Engineer: An exposed tryptophan sits on a strand of our target, a cold shock domain-containing protein from Streptomyces. The target sequence is MPRGTVKWFGPDEGYGVIVRNGGEPDAIVYFSAIQMCCRARGLMTGDKVSFDVMADSEGVRAENVRRTEPGCWASRVDDPP

The starting antibody Fv, with heavy chain (HC) and light chain (LC) each numbered sequentially, is VH: QVQLLESGAELARPGASVKLSCKASGYTFTGHDMQWVRQRPGQGLEWIGAINARVDIIRYSQKFKGKATLTADTSSSTASMQLSSLASEDSAVYYCARIGPRSGYWGQGTSVTVSS VL: DIQMTQSPSSLSASLGGKVTITCKANQDIIDLLAWYQHKPGKGPRLLIYYASTLESGISSRFSGSGSGRDYSFSISNLEPEDAATYYCLQLLGFPRTFGGGTKLEIK

Here is the predicted structure of the unmutated complex.
């Protein structure tokens, strides 16, 4: 299962970038591709994620993105107040 | 305070290029897209594109591919847009902006006039 | 691309009156819509974000409503400084897209 680490996510921009494990090209994650359980807080730099990979002539996208360490239902150590 | 300061007005001949700049302050430059918007005389606002210097993602509206080139310099917190092969229809006011679902910060606009 | 259809393209109204402007998207934009005021010689000014939330420092005479594909913006108790062009902007997708604008004149 593809895994990676969030490099950056912009709530105002509605997208971010995931550095994939194993040195694969980075994947773009759109807000709509984040599993609903993770959308309330979004993604943050450093989040560990798993996802499906979609690749086409426009580039590499992540789909069905979910936080894994901790999972979407758990608070992050650095969650915003 | 977020501030976006745009470069001064440009006069150009058809076929020339101009480079517009936008200096950002009051926020982390690499934390957000810098977006560009134009307004031709008597027309509405048109989105040109966006650049994110942190993740090196550049987006263009299809209409402006080949016309606009976006760059950013993180050391000076400055975004730039080069407009190439200028024609009279490129005469407009050009804005830089940091825009999102909760925010909207805009430069004052840069006038570009292309005349024979 | 997400298309925004804004109506009307122009309006004329009296001081103290009320106007309503609409934007329709060609798909659900899940309230990711902003309303802007634009006056000549200035950058656009954000009035309403998330379809209905008033920006800090903006008069409560401005309001926004709607959901899905259909959004409305209203100005009550019109003042002379409300003369401007108003735009909706969708923020769900790329490219970002504006409505065609509504030029408001105060008579």

How do they meet?

Analyst: Every structure and binding effect here is a prediction, and nothing is measured. HC CDR-H2 lies against that tryptophan, Trp8, while both chains touch the target's Tyr15. CDR-H3 and CDR-H1 meet its acidic loop at Asp12 and Glu13.

Engineer: What happens with HC H32N/S103G?

Analyst: It is strongly disfavored by the calculation. HC His32 in CDR-H1 hydrogen-bonds to target Glu13, and HC Ser103 in CDR-H3 to Asp12. The mutant has no reliable placement, perhaps because a shorter side chain and a missing hydroxyl loosen the hold on that loop.

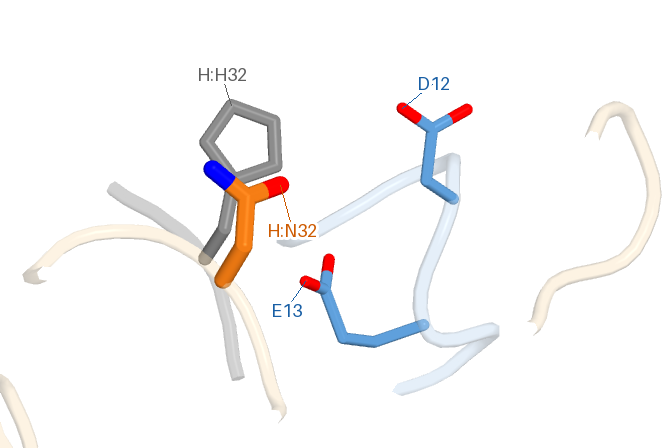
HC H32N near target Asp12 and Glu13, with the old side chain gray, the new one orange and target residues blue. Dashes in these pictures mark polar contacts in a single prediction; the discussion ignores those that don't recur across predictions.

Engineer: And HC D33R with LC F94W?

Analyst: That pair is computed to be very unfavorable. HC Asp33 in CDR-H1 packs between target Glu13 and Tyr15 and hydrogen-bonds to Tyr15, which LC Phe94 in CDR-L3 also touches. Both replacements are bulkier, so crowding is plausible, but the mutant's pose is too uncertain to tell.

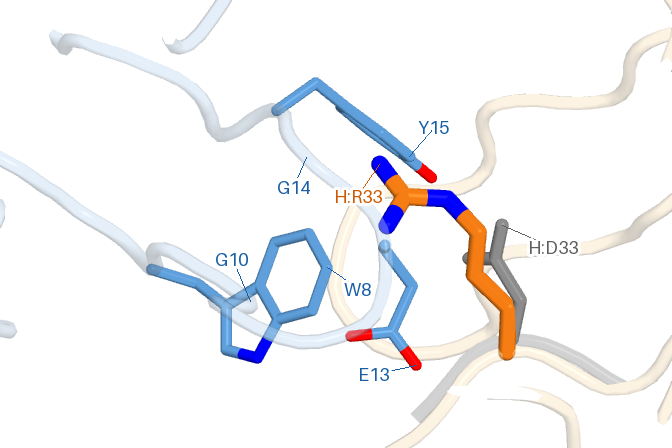
HC D33R laid onto the baseline pose, near target Trp8, Glu13 and Tyr15.

Engineer: What about HC G31D?

Analyst: It outperforms the starting design in silico and becomes the baseline. This CDR-H1 position keeps its backbone hydrogen bond to target Trp8. HC Arg54 loses its bond to the target's Lys7 backbone, and HC Arg102 its salt bridge with Asp12, so the contacts don't explain the gain.

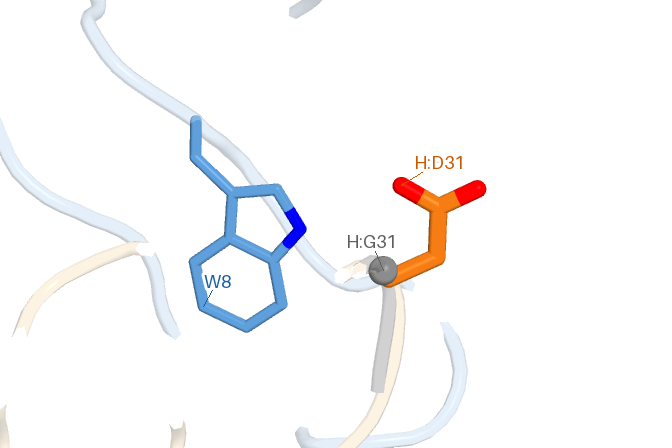
HC G31D beside target Trp8.

Engineer: How does HC R59Y fare?

Analyst: It underperforms badly in silico. HC Arg59 in CDR-H2 hydrogen-bonds to target Tyr30, and with tyrosine there the complex can't be placed confidently. A rigid ring may be unable to copy arginine's flexible reach.

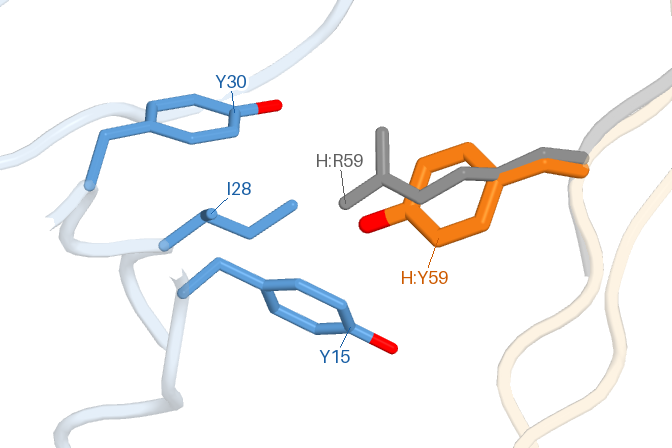
HC R59Y laid onto the baseline pose, near target Tyr15, Ile28 and Tyr30.

Engineer: Suppose we take HC H32Y/V55Y.

Analyst: The calculation heavily disfavors it. HC His32 rests against target Asp12 and Glu13, bonding to the latter, while HC Val55 in CDR-H2 nestles against Lys7, Trp8 and Val17. No dependable pose emerges, and either tyrosine could be too large.

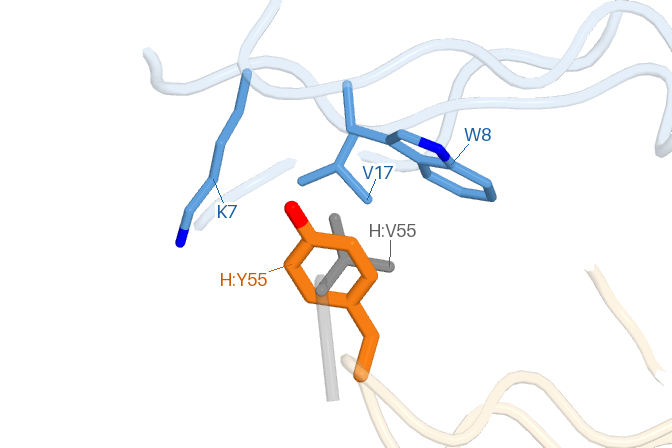
HC V55Y near target Lys7, Trp8 and Val17.

Engineer: What does HC D31M with LC F94H do?

Analyst: It is computed to be far less favorable, leaving the binding mode unresolved. HC Asp31 bonds to target Trp8 through its backbone, which methionine could also do. Histidine might cover target Tyr15 less well than LC Phe94 does, but the swaps can't be separated.

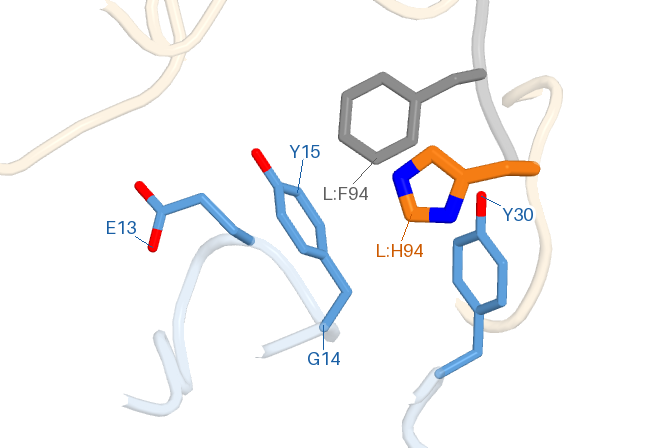
LC F94H near target Glu13, Gly14, Tyr15 and Tyr30.

Engineer: And HC D33Y?

Analyst: That mutant is sharply disfavored by the calculation. It docks differently, with HC Tyr33 bonding to the target's Asp12 backbone and giving up aspartate's contacts with Glu13 and Tyr15. The ring probably doesn't fit the original space.

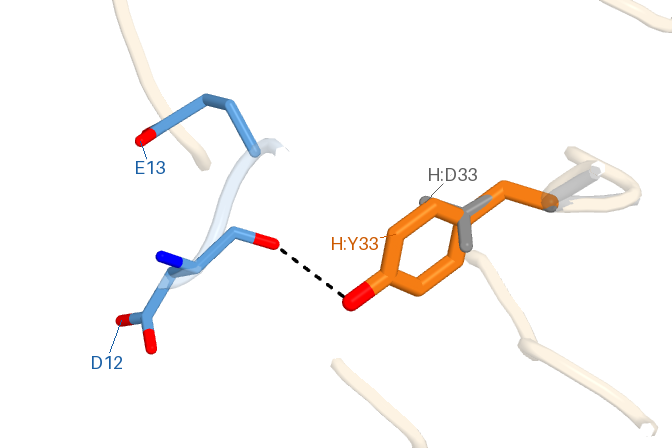
HC D33Y near target Asp12 and Glu13, with the baseline binder laid onto the mutant's pose.

Engineer: What about HC D33N, at the same position?

Analyst: It also underperforms by a wide margin in silico, with no trustworthy pose. Asparagine keeps the size and removes a negative charge close to target Glu13, which might seem helpful. I infer that the carboxylate itself matters, perhaps as a hydrogen-bond acceptor for Tyr15.

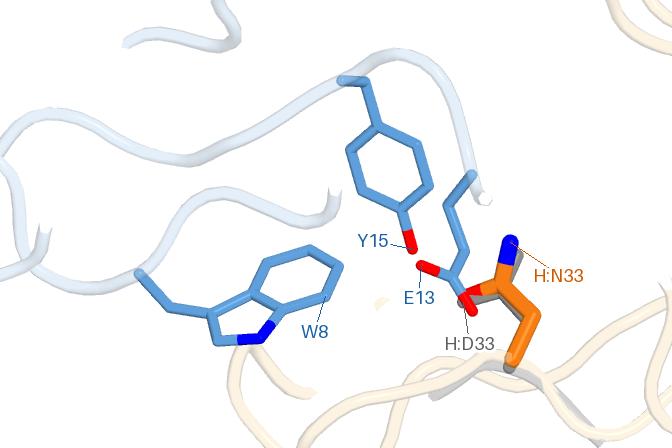
HC D33N laid onto the baseline pose, near target Trp8, Glu13 and Tyr15.

Engineer: How about HC N52A/V55A?

Analyst: The pair is computed to be highly unfavorable. Both CDR-H2 residues press against target Trp8, with HC Val55 also reaching Lys7 and Val17. Alanines would cover less of that surface, which may be why the mutant finds no convincing position.

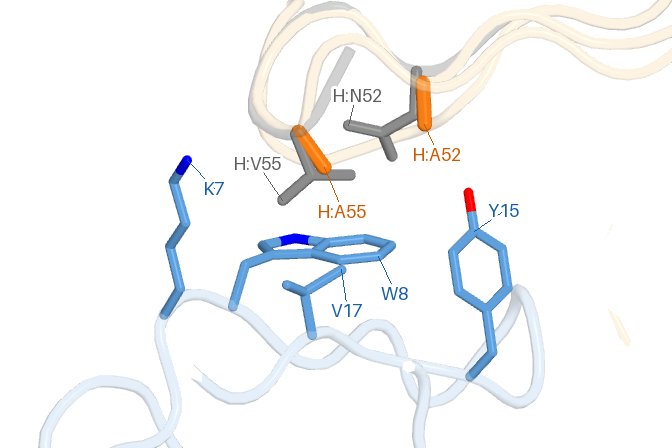
HC N52A/V55A laid onto the baseline pose, near target Lys7, Trp8, Tyr15 and Val17.

Engineer: And LC F94L/R96W?

Analyst: It underperforms severely in silico, and its placement is uncertain. These CDR-L3 swaps remove the ring that meets target Tyr15 and the arginine that hydrogen-bonds to the Glu13 backbone. Either loss could contribute.

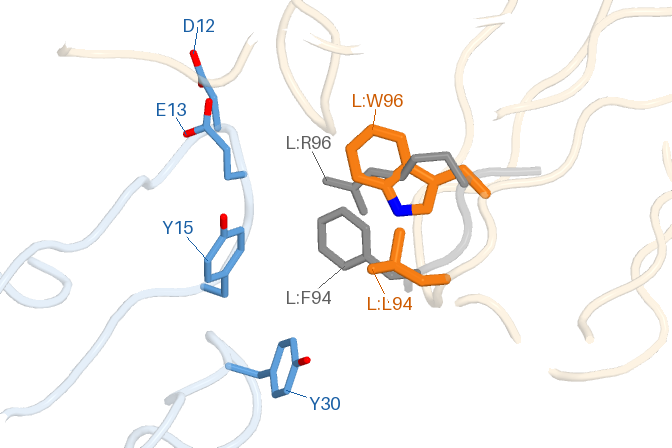
LC F94L/R96W laid onto the baseline pose, near target Asp12, Glu13, Tyr15 and Tyr30.

Engineer: What comes of HC R54Q/P101F?

Analyst: It is favored by the calculation, and both swaps join G31D in the baseline. In CDR-H2, HC Gln54 lies against target Trp8 as arginine does. In CDR-H3, HC Pro101 only touches target Asp12, whereas Phe101 also reaches Gly14 and Phe31 and bonds to Asp12 through its backbone. Unlike proline, phenylalanine has a backbone NH to donate.

The HC Arg102 backbone now bonds to Asp12 too, HC Arg59 packs against Tyr30, and LC Ile30 meets Phe31, although HC Asp31 loses its bond to Trp8. The new contacts suggest P101F contributes, but neither swap appears alone.

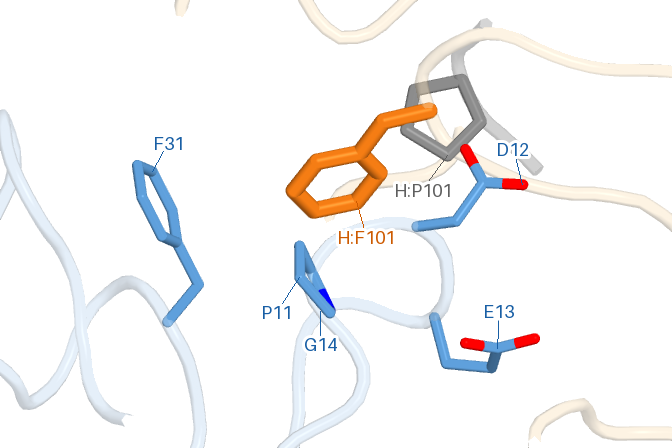
HC P101F near target Pro11, Asp12, Glu13, Gly14 and Phe31.

Engineer: From there, what about HC D33I with LC F94W?

Analyst: That is computed to be markedly unfavorable. LC Trp94 touches target Tyr15 and Tyr30, just as Phe94 now does. HC Ile33 keeps the packing and the backbone bond to Glu13, and even reaches Trp8, but cannot hydrogen-bond to Tyr15. That loss is a plausible cause, though the tryptophan may share the blame.

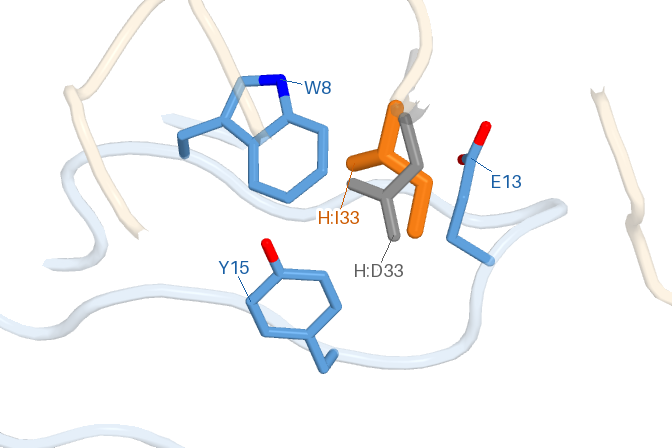
HC D33I near target Trp8, Glu13 and Tyr15.

Engineer: And HC V55Y by itself?

Analyst: It underperforms the baseline in silico. Tyrosine stays on target Trp8 but trades Val17 for Lys7. HC Asn52 and Gln54 come off Trp8, and HC Arg98 loses its salt bridge with Asp12, suggesting that the ring displaces its neighbors. New contacts from HC Lys65 to target Glu58 and from LC Tyr50 to target Pro81 don't appear to compensate.

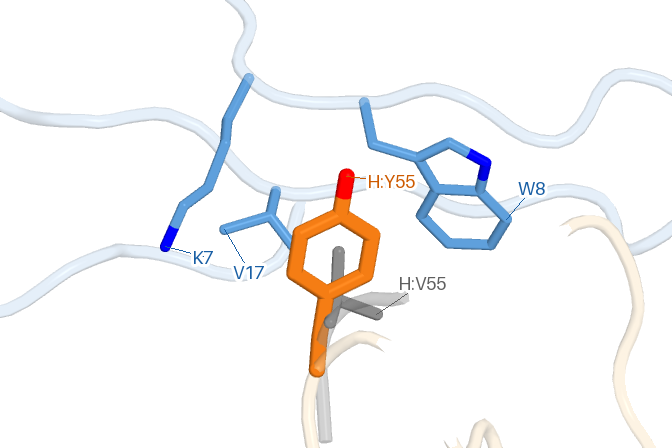
HC V55Y near target Lys7, Trp8 and Val17.

Engineer: What does LC R96W do alone?

Analyst: The swap is disfavored by the calculation. Tryptophan leans on target Glu13 without arginine's bond to its backbone. HC His32 also stops packing against Glu13, and LC Ile30 leaves target Phe31. A positive hydrogen-bond donor seems better suited to this acidic loop.

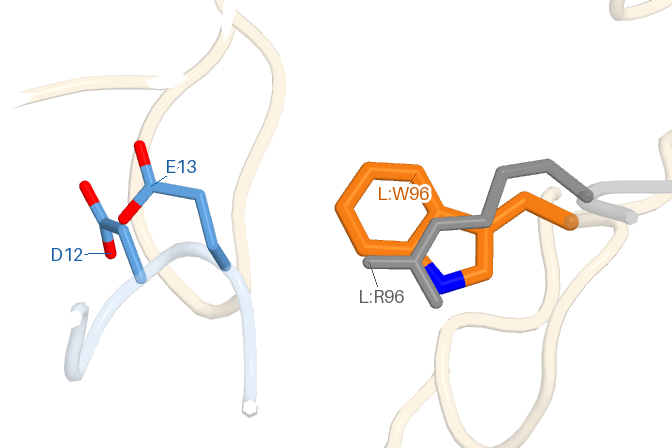
LC R96W near target Asp12 and Glu13.

Engineer: How does HC V55T/S103T compare?

Analyst: It is computed to be unfavorable. HC Thr55 still touches target Trp8 and Val17, and HC Thr103 keeps the bond to Asp12 while adding some packing. The contacts give no clear reason, though a hydroxyl at HC position 55 may suit that nonpolar patch poorly.

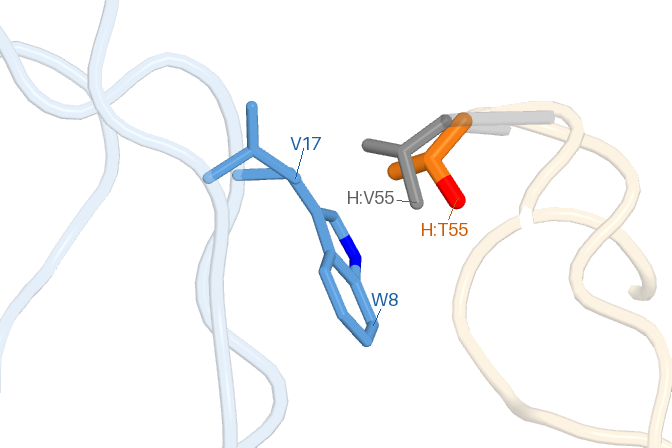
HC V55T beside target Trp8 and Val17.

Engineer: And HC S103R?

Analyst: It is computed to be about neutral, so the baseline stands. HC Arg103 packs against target Asp12 and bonds to it through the backbone, replacing serine's side-chain bond. HC Arg102 gains a salt bridge with target Asp79 while HC Arg98 loses its own with Asp12, and these changes may cancel.

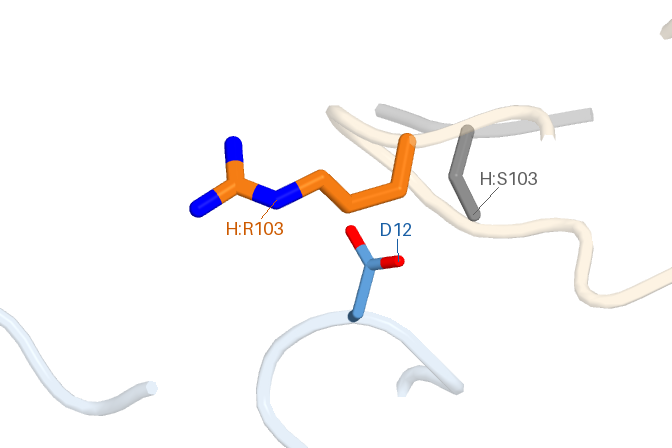
HC S103R beside target Asp12.

Engineer: Which design comes out best overall?

Analyst: HC G31D/R54Q/P101F, with the LC unchanged. It far outperforms the start in silico, and its interface is predicted with confidence. Its sequence is VH: QVQLLESGAELARPGASVKLSCKASGYTFTDHDMQWVRQRPGQGLEWIGAINAQVDIIRYSQKFKGKATLTADTSSSTASMQLSSLASEDSAVYYCARIGFRSGYWGQGTSVTVSS VL: DIQMTQSPSSLSASLGGKVTITCKANQDIIDLLAWYQHKPGKGPRLLIYYASTLESGISSRFSGSGSGRDYSFSISNLEPEDAATYYCLQLLGFPRTFGGGTKLEIK

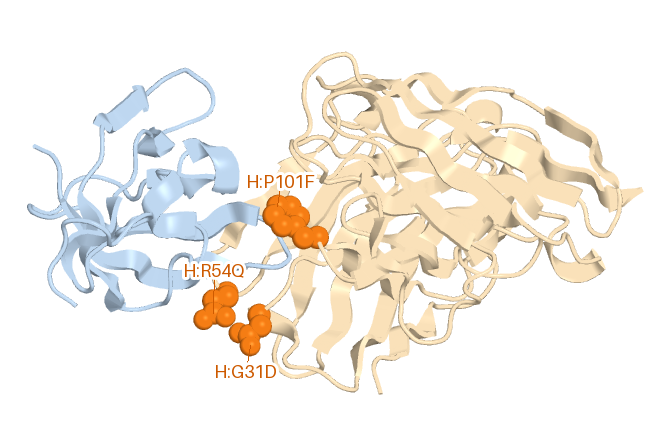
The final complex, with the target pale blue, the binder pale orange and side chains that differ from the start as orange spheres.

Engineer: So what does this target want from a binder?

Analyst: Around its Asp12 and Glu13, the predictions favor hydrogen-bond donors and positive charge: HC His32, Arg98 and Ser103, LC Arg96, and the backbone of HC Phe101 and Arg102. HC position 103 also tolerates arginine. The Phe101 ring extends the interface to target Phe31, though its benefit is seen only alongside Gln54.

At the target's Tyr15 and Tyr30, they favor keeping HC Asp33, despite its like charge near Glu13, together with HC Arg59 and LC Phe94. On its strand surface, they favor compact nonpolar side chains, with HC Val55 on Trp8 and Val17 and HC Ile57 on Tyr15 and Ile28, while HC Asn52 and Gln54 flank Trp8. HC position 31 does better with aspartate than glycine, for unclear reasons.

The predictions argue against replacing HC Asp33, even with asparagine, and against putting large rings at HC positions 55 and 59 or LC position 96.